Designing a minibinder against an Enterobacter GPW/gp25 family protein

Target sequence: MTISLLHRLKNKGDSPRNTHTEYKESVCALFVDLCLLFSSRPLLPEDNKFPSLEKSVLNYGIRIIQDSMIKESKELMTEKLAKNIVQALYLYERRLSNITISRYNVTAEKISYRVDGLFNGNPLVFIVSWETSVSSYSLDAIL

Starting binder: HDDDDSEDARRFRRRMRRIMERMERHRKQLSRRFFKSLRRFFKFVVEEADFPSDEFAREIDEFFDELLSQ

In silico complex, binder last:
Amino acid sequence: MTISLLHRLKNKGDSPRNTHTEYKESVCALFVDLCLLFSSRPLLPEDNKFPSLEKSVLNYGIRIIQDSMIKESKELMTEKLAKNIVQALYLYERRLSNITISRYNVTAEKISYRVDGLFNGNPLVFIVSWETSVSSYSLDAIL
Amino acid sequence: HDDDDSEDARRFRRRMRRIMERMERHRKQLSRRFFKSLRRFFKFVVEEADFPSDEFAREIDEFFDELLSQ
């Protein structure tokens, strides 16, 4: 979380109370939108041949991993999930830029990623996890 | 007990309520797991806010209690 850095900068000439609060409000709104994105799955197939539909609501969400890939290789699954996450953020979360993803923790039951990006010019970090048993994503706002 | 009643505090609470209303509109799209994560984050933000309010903190808890009771 970059709130501490913003606070230090504001102490030099701004009203830190109001600006700090507005940033926190914006992050709350962002986190709701991230939860919505990670709760959704695209209706379009991965091999969609109509480029005009790639940014449409039909492609909104994060692709899940097919059962066949899950059985073949944990490493392939881990890489594919990371690509699915970054692709969806690139397409549908325009408030984030300079998005990078790295492994945070990998267990038999859970693959967690650290996502770094810029939100309104400020560094932001969040944790997204894939939970194998329920085949779904979860978000953690501990940044 | 002592709520900040400044214009800035009222604006903060009003904006937070708008975000909660948007969350409610998407209730069918979000699972219980996401509401639990959102609850923890919203409580952190309210606890760290420059405008503390016991009444508003209780309002946040009641909102999430209702959502999670589904």
């Amino acid at each position: 979380m970059t709130i501490s850095l913003l606070h230090r900068l504001k102490n030099k000439g701004d009203s830190p109370r109001n600006t700090h609060t507005e940033y926190k409000e914006s992050v709350c709104a962002l986190f709701v939108d991230l939860c919505l994105l990670f709760s959704s799955r695209p209706l379009l197939p991965e091999d969609n041949k109509f480029p005009s539909l790639e940014k449409s609501v039909l492609n909104y969400g994060i692709r899940i991993i097919q059962d066949s890939m899950i059985k073949e290789s944990k490493e392939l699954m881990t890489e594919k999930l990371a690509k699915n996450i970054v692709q969806a953020l690139y397409l549908y979360e325009r408030r984030l830029s300079n998005i990078t993803i790295s492994r945070y923790n990998v267990t038999a039951e859970k693959i967690s990623y650290r996502v770094d990006g810029l939100f309104n010019g400020n560094p932001l970090v969040f944790i997204v996890s894939w939970e194998t048993s329920v085949s779904s994503y979860s978000l953690d706002a501990i940044l | 007990h002592d709520d900040d009643d400044s214009e800035d505090a009222r604006r903060f609470r009003r904006r937070m309520r708008r975000i909660m209303e948007r969350m409610e509109r998407h209730r069918k799209q979000l699972s219980r797991r996401f509401f639990k994560s959102l609850r923890r984050f919203f409580k952190f933000v309210v606890e760290e806010a420059d405008f503390p309010s016991d009444e508003f903190a209780r309002e946040i808890d009641e909102f999430f209690d209702e959502l999670l009771s589904q």

All the structures and binding outcomes here came from computation, and none was measured.

Round 1 changed binder Arg22 to Trp, and predicted engagement of the target waned sharply. From the binder's first helix, the arginine had formed a salt bridge with target Asp33 and a hydrogen bond to the backbone of target Ala29. The variant could not be placed on the target with confidence. Tryptophan is bulky and uncharged, so losing that polar anchor is a likely cause. The starting design remained the running best.

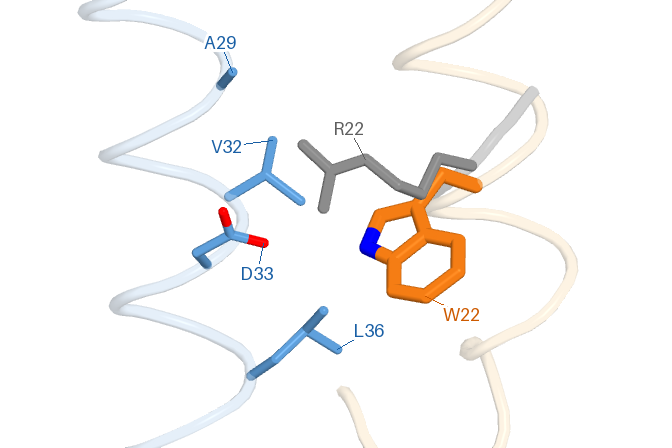
Arg22 to Trp near target Ala29 and Asp33, with the old side chain in gray, the new one in orange and target residues in blue. Dashes in these pictures mark polar contacts in a single prediction; some don't hold up in repeat predictions, and the text doesn't count them.

In round 2, the binder with Ile19 to Gly was predicted to underperform the running best by a wide margin. Ile19, also in the first helix, had rested against target Cys28 and Ala29, and no reliable complex emerged without it. Glycine offers nothing to cover those small residues and tends to destabilize helices, so both packing and fold may have suffered.

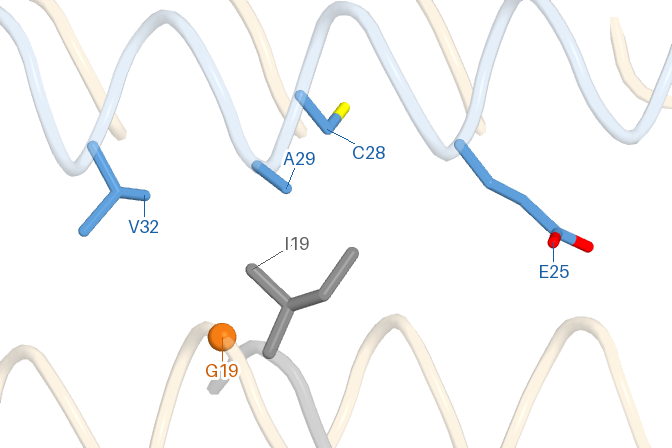
Ile19 to Gly near target Cys28 and Ala29.

Round 3 changed Phe34 to Met in the binder's second helix, and the predicted outcome was an improvement. The phenylalanine had lain between a target helix (Cys35, Phe38, Ser39) and strand (Ser138, Leu139). Methionine kept these contacts except Ser39, and its flexible, nonpolar chain may fit there more easily than a rigid ring. Elsewhere, binder Phe44 reached target Leu9 and binder Glu48 reached target Lys10. This variant became the running best.

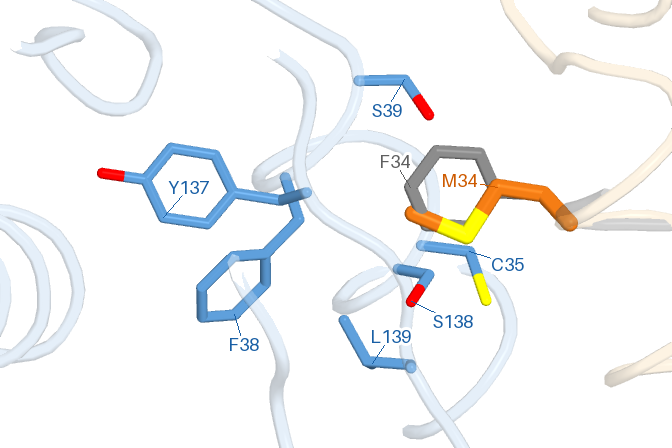
Phe34 to Met among target Cys35, Phe38, Ser138 and Leu139.

Round 4 combined Leu30 to Trp with Met34 to Tyr, and modelled engagement fell steeply. In the loop between the binder's helices, Trp30 kept the leucine's contacts with target Cys35 and Leu36, added Val32 and hydrogen bonded to Ser39. Tyr34 added packing on target Ser39 and a hydrogen bond to the Tyr137 backbone. These gains don't explain the drop. Two large rings may have crowded the site, but neither can be blamed alone, and Met34 stayed.

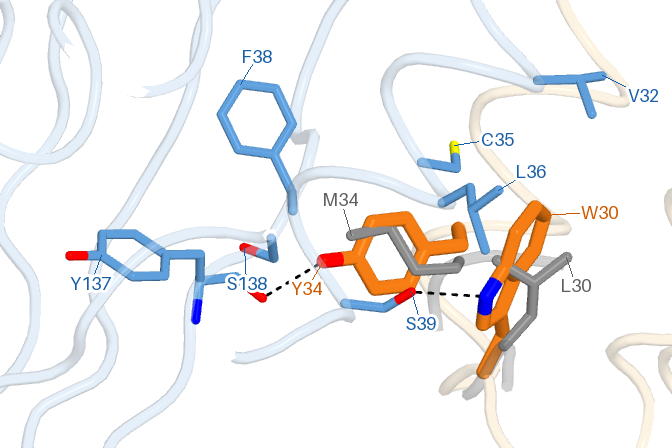
Leu30 to Trp and Met34 to Tyr near target Cys35, Leu36, Ser39 and Tyr137.

The round 5 binder, with Phe12 to Lys and His26 to Met, was predicted to fall far short of the running best. Both sit in the first helix. Lys12 still touched target Thr21 and Glu25, while Met26 kept target Leu36 and added Val32. However, binder Ile19 lost target Cys28, and binder Arg40 lost its salt bridge to target Asp140. Lysine may be a poor stand-in for a broad ring, though this pair couldn't show that.

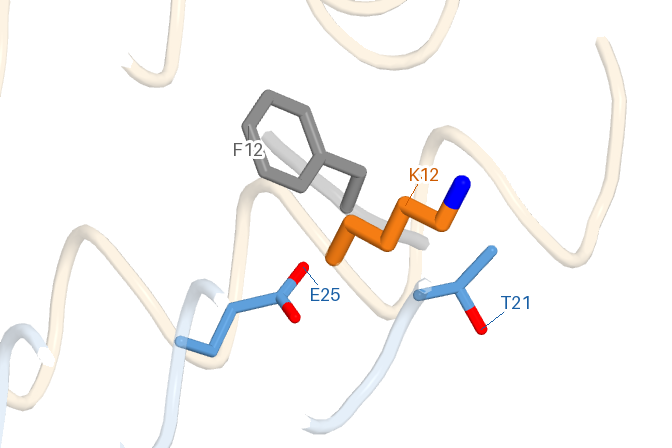
Phe12 to Lys beside target Thr21 and Glu25.

Round 6 changed Asp50 to Glu, with essentially no change in predicted binding. This loop aspartate had lain against target Arg17 and made a backbone hydrogen bond with it. The longer glutamate found no lasting partner, while binder Met34 picked up target Tyr137. The Arg17 contact therefore looked dispensable here. The running best kept Asp50.

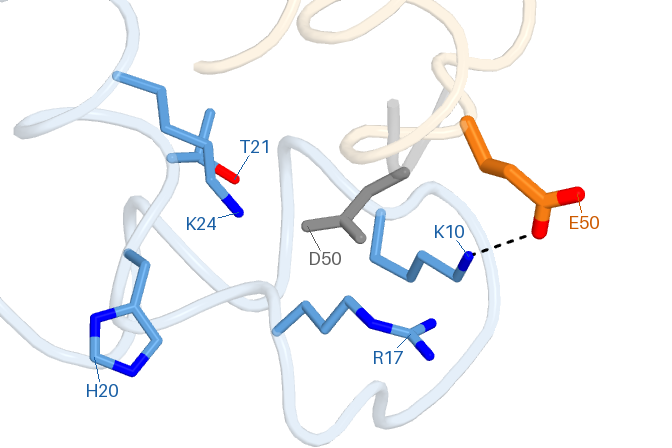
Asp50 to Glu near target Arg17 and Lys24.

Round 7 tried Phe12 to Asn, and computed engagement weakened greatly. Asparagine still met target Thr21 and Glu25, but the binder's second helix lost its contacts with target Leu9 and Lys10. With lysine also having fared badly, this single mutation suggested that position 12 needs a large nonpolar surface, and that merely touching the same residues isn't enough.

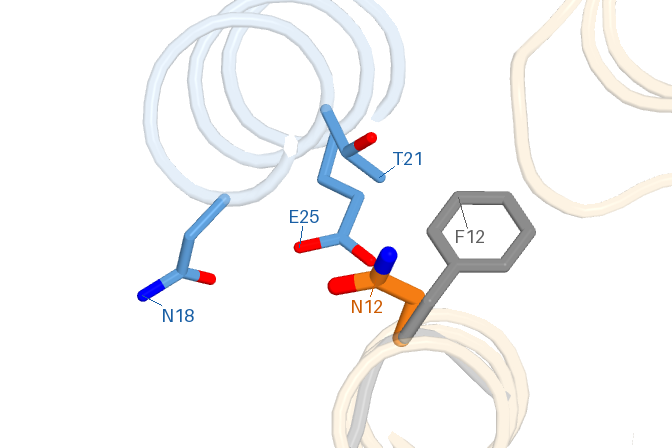
Phe12 to Asn beside target Asn18, Thr21 and Glu25.

In round 8, the binder with Met16 to Phe and Glu48 to Met was predicted to underperform the running best. Phe16, in the first helix, packed on target Cys28 as the methionine had. Met48, at the end of the second, kept the glutamate's contacts with target Lys10 and Lys24 and added Leu6. New polar contacts formed elsewhere, but binder Phe41 lost target Leu6 and Leu9, and binder Phe51 lost target Thr21. That lost packing may have outweighed the gains.

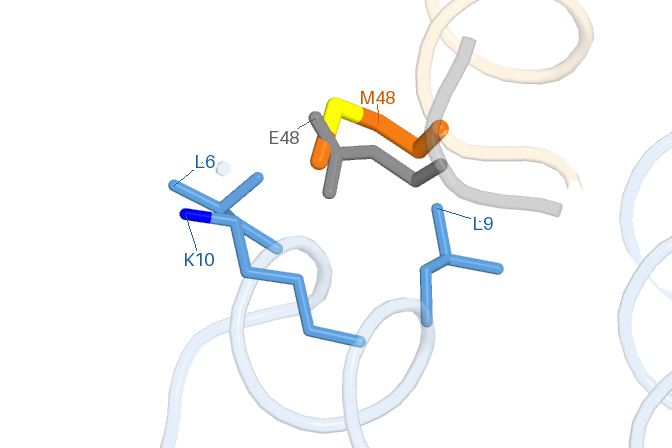
Glu48 to Met near target Leu6, Leu9 and Lys10.

Round 9 changed Lys36 to Arg in the second helix, and predicted binding stayed about level. Neither side chain held a contact with the target, and the swap preserved the positive charge, which probably explains the tolerance. Binder Glu48 let go of target Lys10 at no evident cost. The mutation wasn't kept.

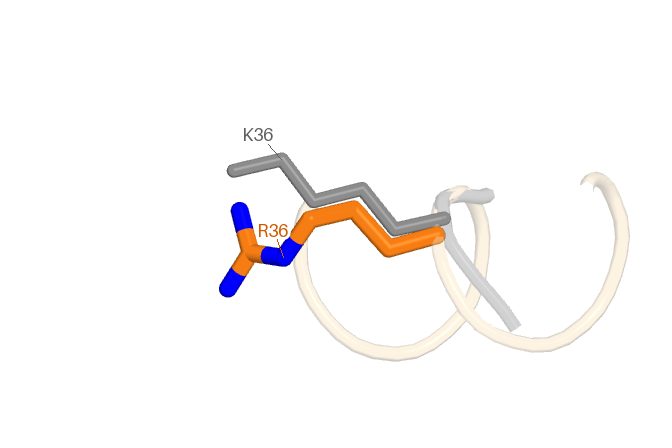
Lys36 to Arg, with no target residue close enough to draw.

Round 10 paired Arg15 to Phe with Asp50 to Leu, and predicted engagement collapsed, leaving no trustworthy model of the complex. From the first helix, Arg15 had formed salt bridges with target Glu22 and Glu25, which phenylalanine cannot do. Leu50 put a greasy group where the aspartate had met target Arg17. Since that contact had been expendable in round 6, Arg15 is the stronger suspect, although it wasn't changed alone.

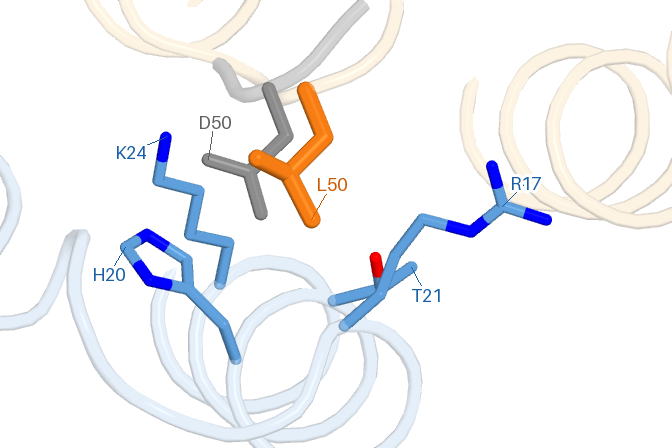
Asp50 to Leu near target Arg17 and Lys24.

The round 11 binder, with Met16 to Tyr and Leu30 to Pro, was predicted to do far worse than the running best. Met16 had covered target Cys28, and Leu30 had covered target Cys35 and Leu36, but the variant's placement was too uncertain to read contacts from. Tyrosine may be too bulky at 16, or proline may have distorted the loop.

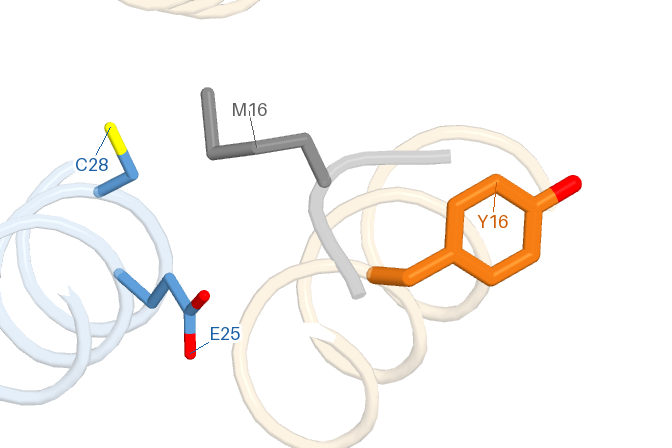
Met16 to Tyr near target Glu25 and Cys28, with the variant laid onto the earlier design's pose.

Round 12 brought Phe44 to His and Ala49 to Val, and the computed outcome was an improvement. In the second helix, Phe44 had packed on target Leu6 and Leu9, whereas the smaller, more polar histidine kept only Leu6. Binder Phe41 also lost target Leu9. In the following loop, valine only grazed target Lys24, as alanine had. The contacts don't account for the gain or show which mutation supplied it. Both went into the running best.

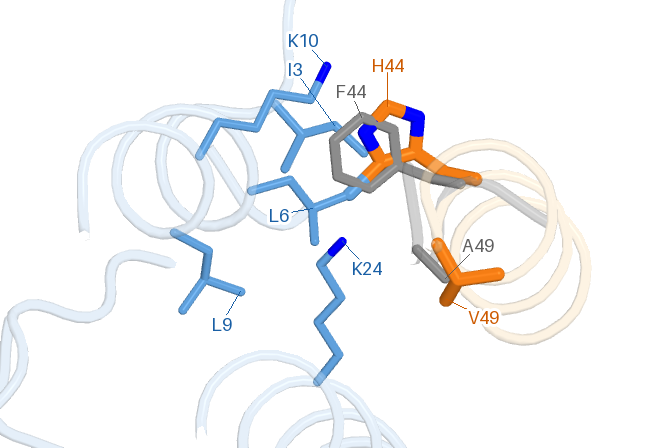
Phe44 to His and Ala49 to Val near target Leu6, Leu9 and Lys24.

Round 13 combined Phe41 to Leu with Ser53 to Thr, and predicted engagement intensified. In the second helix, Leu41 kept the ring's contacts with target Val27, Cys28 and Phe31 but gave up Leu6. Loop position 53 stayed clear of the target with either residue. Binder Met16 gained target Glu25, while binder Met34 left target Ser138 and Leu139 and binder Glu48 lost its backbone hydrogen bond to target Lys24. A smaller hydrophobe may have let the helices settle better, though Thr53 could have contributed too. Both were carried forward.

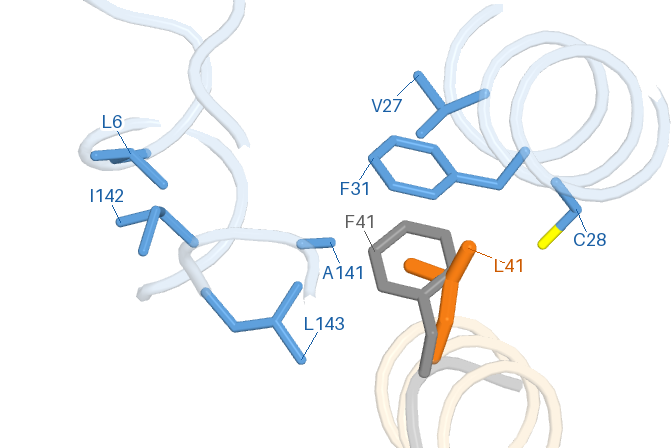
Phe41 to Leu against target Val27, Cys28 and Phe31.

In round 14, the binder with His26 to Asn and Glu48 to Asp roughly matched the running best in predicted binding. Asn26 touched target Leu36 as histidine had. Asp48 stayed against target Lys24 and added a salt bridge to it, with no net benefit, perhaps because an exposed charge pair competes with water. Neither mutation was adopted.

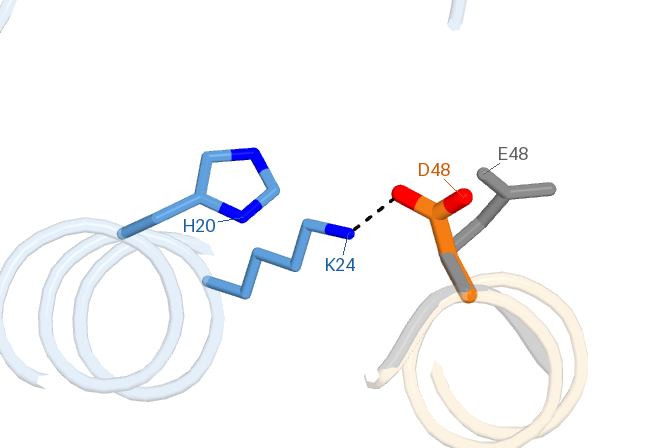
Glu48 to Asp near target His20 and Lys24, with the old binder laid onto the new pose.

Round 15 changed Arg33 to Gln and Arg40 to Trp, both in the second helix, and predicted binding was about the same. Gln33 gave up the salt bridge to target Glu131 and only brushed Ser138. Trp40 traded the salt bridge to target Asp140 for packing on Leu143. Either these charge pairs mattered little or the new packing made up for them. The running best kept both arginines.

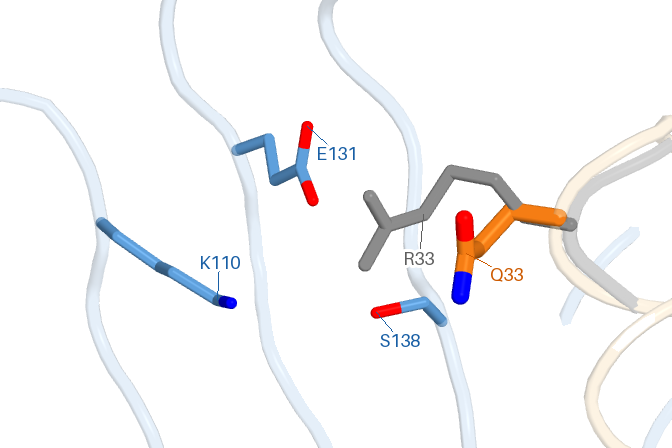
Arg33 to Gln near target Glu131 and Ser138.

Round 16 paired Met16 to Lys with Leu41 to Ile, and modelled engagement dropped steeply, with no dependable binding position. Met16 had packed on target Glu25 and Cys28, and Leu41 on target Val27, Cys28 and Phe31. Lysine might have paired with Glu25, but it also brought a charge to the nonpolar patch around Cys28. Isoleucine branches closer to the backbone than leucine and may have fitted poorly. Either could be responsible.

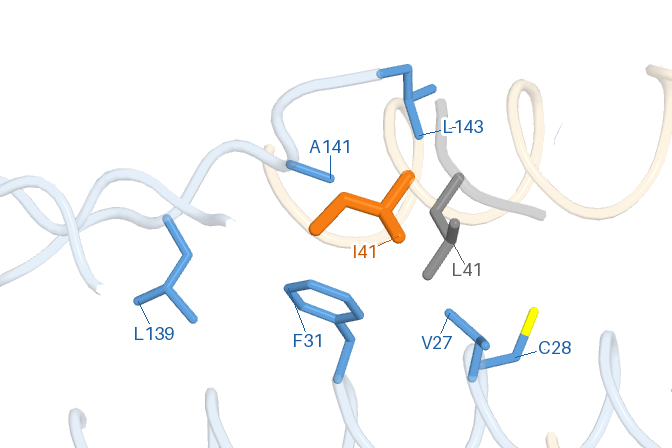
Leu41 to Ile near target Val27, Cys28 and Phe31.

In round 17, the binder with Phe12 to Tyr and Phe51 to Arg was predicted to underperform the running best. Tyr12 kept the contacts with target Thr21 and Glu25, and loop position 51 had no stable target contact before or after, so the contacts leave the decline unexplained. The added hydroxyl would fit a dislike of polar groups at 12, but losing Phe51 could also have unsettled the binder itself.

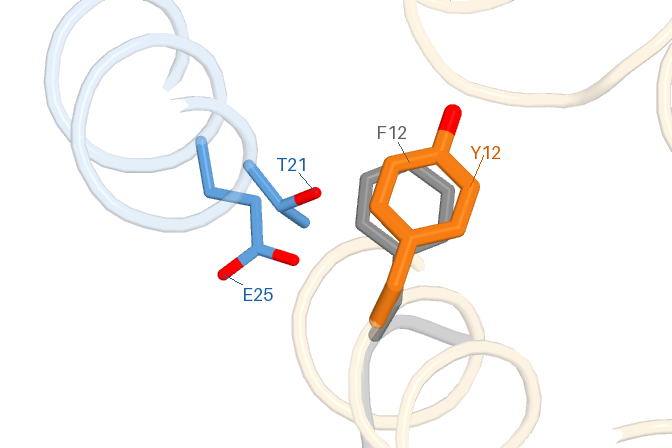
Phe12 to Tyr beside target Thr21 and Glu25.

The best design overall came from round 13, carrying Phe34 to Met, Phe41 to Leu, Phe44 to His, Ala49 to Val and Ser53 to Thr. It was predicted to bind far better than the starting binder, with a confidently modelled interface.

Final binder: HDDDDSEDARRFRRRMRRIMERMERHRKQLSRRMFKSLRRLFKHVVEEVDFPTDEFAREIDEFFDELLSQ

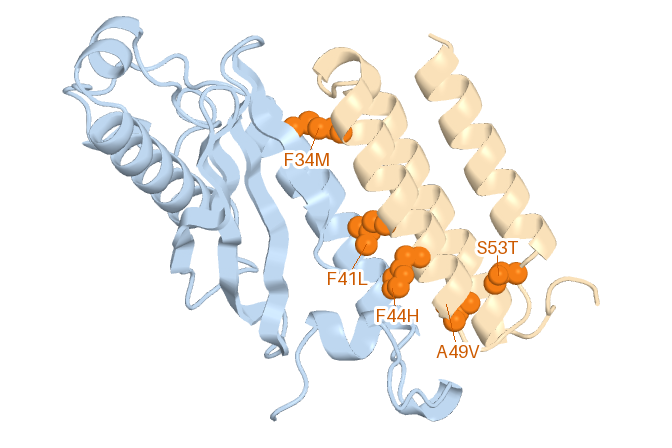
The whole final complex, with the target in pale blue, the binder in pale orange and side chains that differ from the start as orange spheres.

For this target, the predictions favor medium-sized nonpolar side chains along the helix face running from Val27 to Leu36. Binder Met16, Ile19, Leu41, Phe42 and Val45 surrounded target Cys28, while binder Met23, Leu30, Met34 and Leu38 covered the stretch from target Phe31 to Phe38. Methionine was preferred to phenylalanine at 34, and leucine at 41 belonged to an improved pair. Positions 23, 38, 42 and 45 were never varied, so their role rests on contacts alone.

The predictions also favor phenylalanine at binder position 12, over target Thr21 and Glu25, and arginines facing that helix's acidic residues: binder Arg22 for target Asp33 and, less certainly, binder Arg15 for target Glu22 and Glu25. Binder positions 26, 33, 36, 40, 48 and 50 each tolerated at least one substitution without a predicted gain.

The clearest things to avoid, going by the predictions, are glycine at binder position 19, tryptophan at 22 and a small polar residue at 12. Rings or a charge at 16, tryptophan or proline at 30, tyrosine at 34 and isoleucine at 41 also deserve caution, though each was tried only alongside another mutation. The models seemed to reward a good fit on the target's helix more than extra contacts.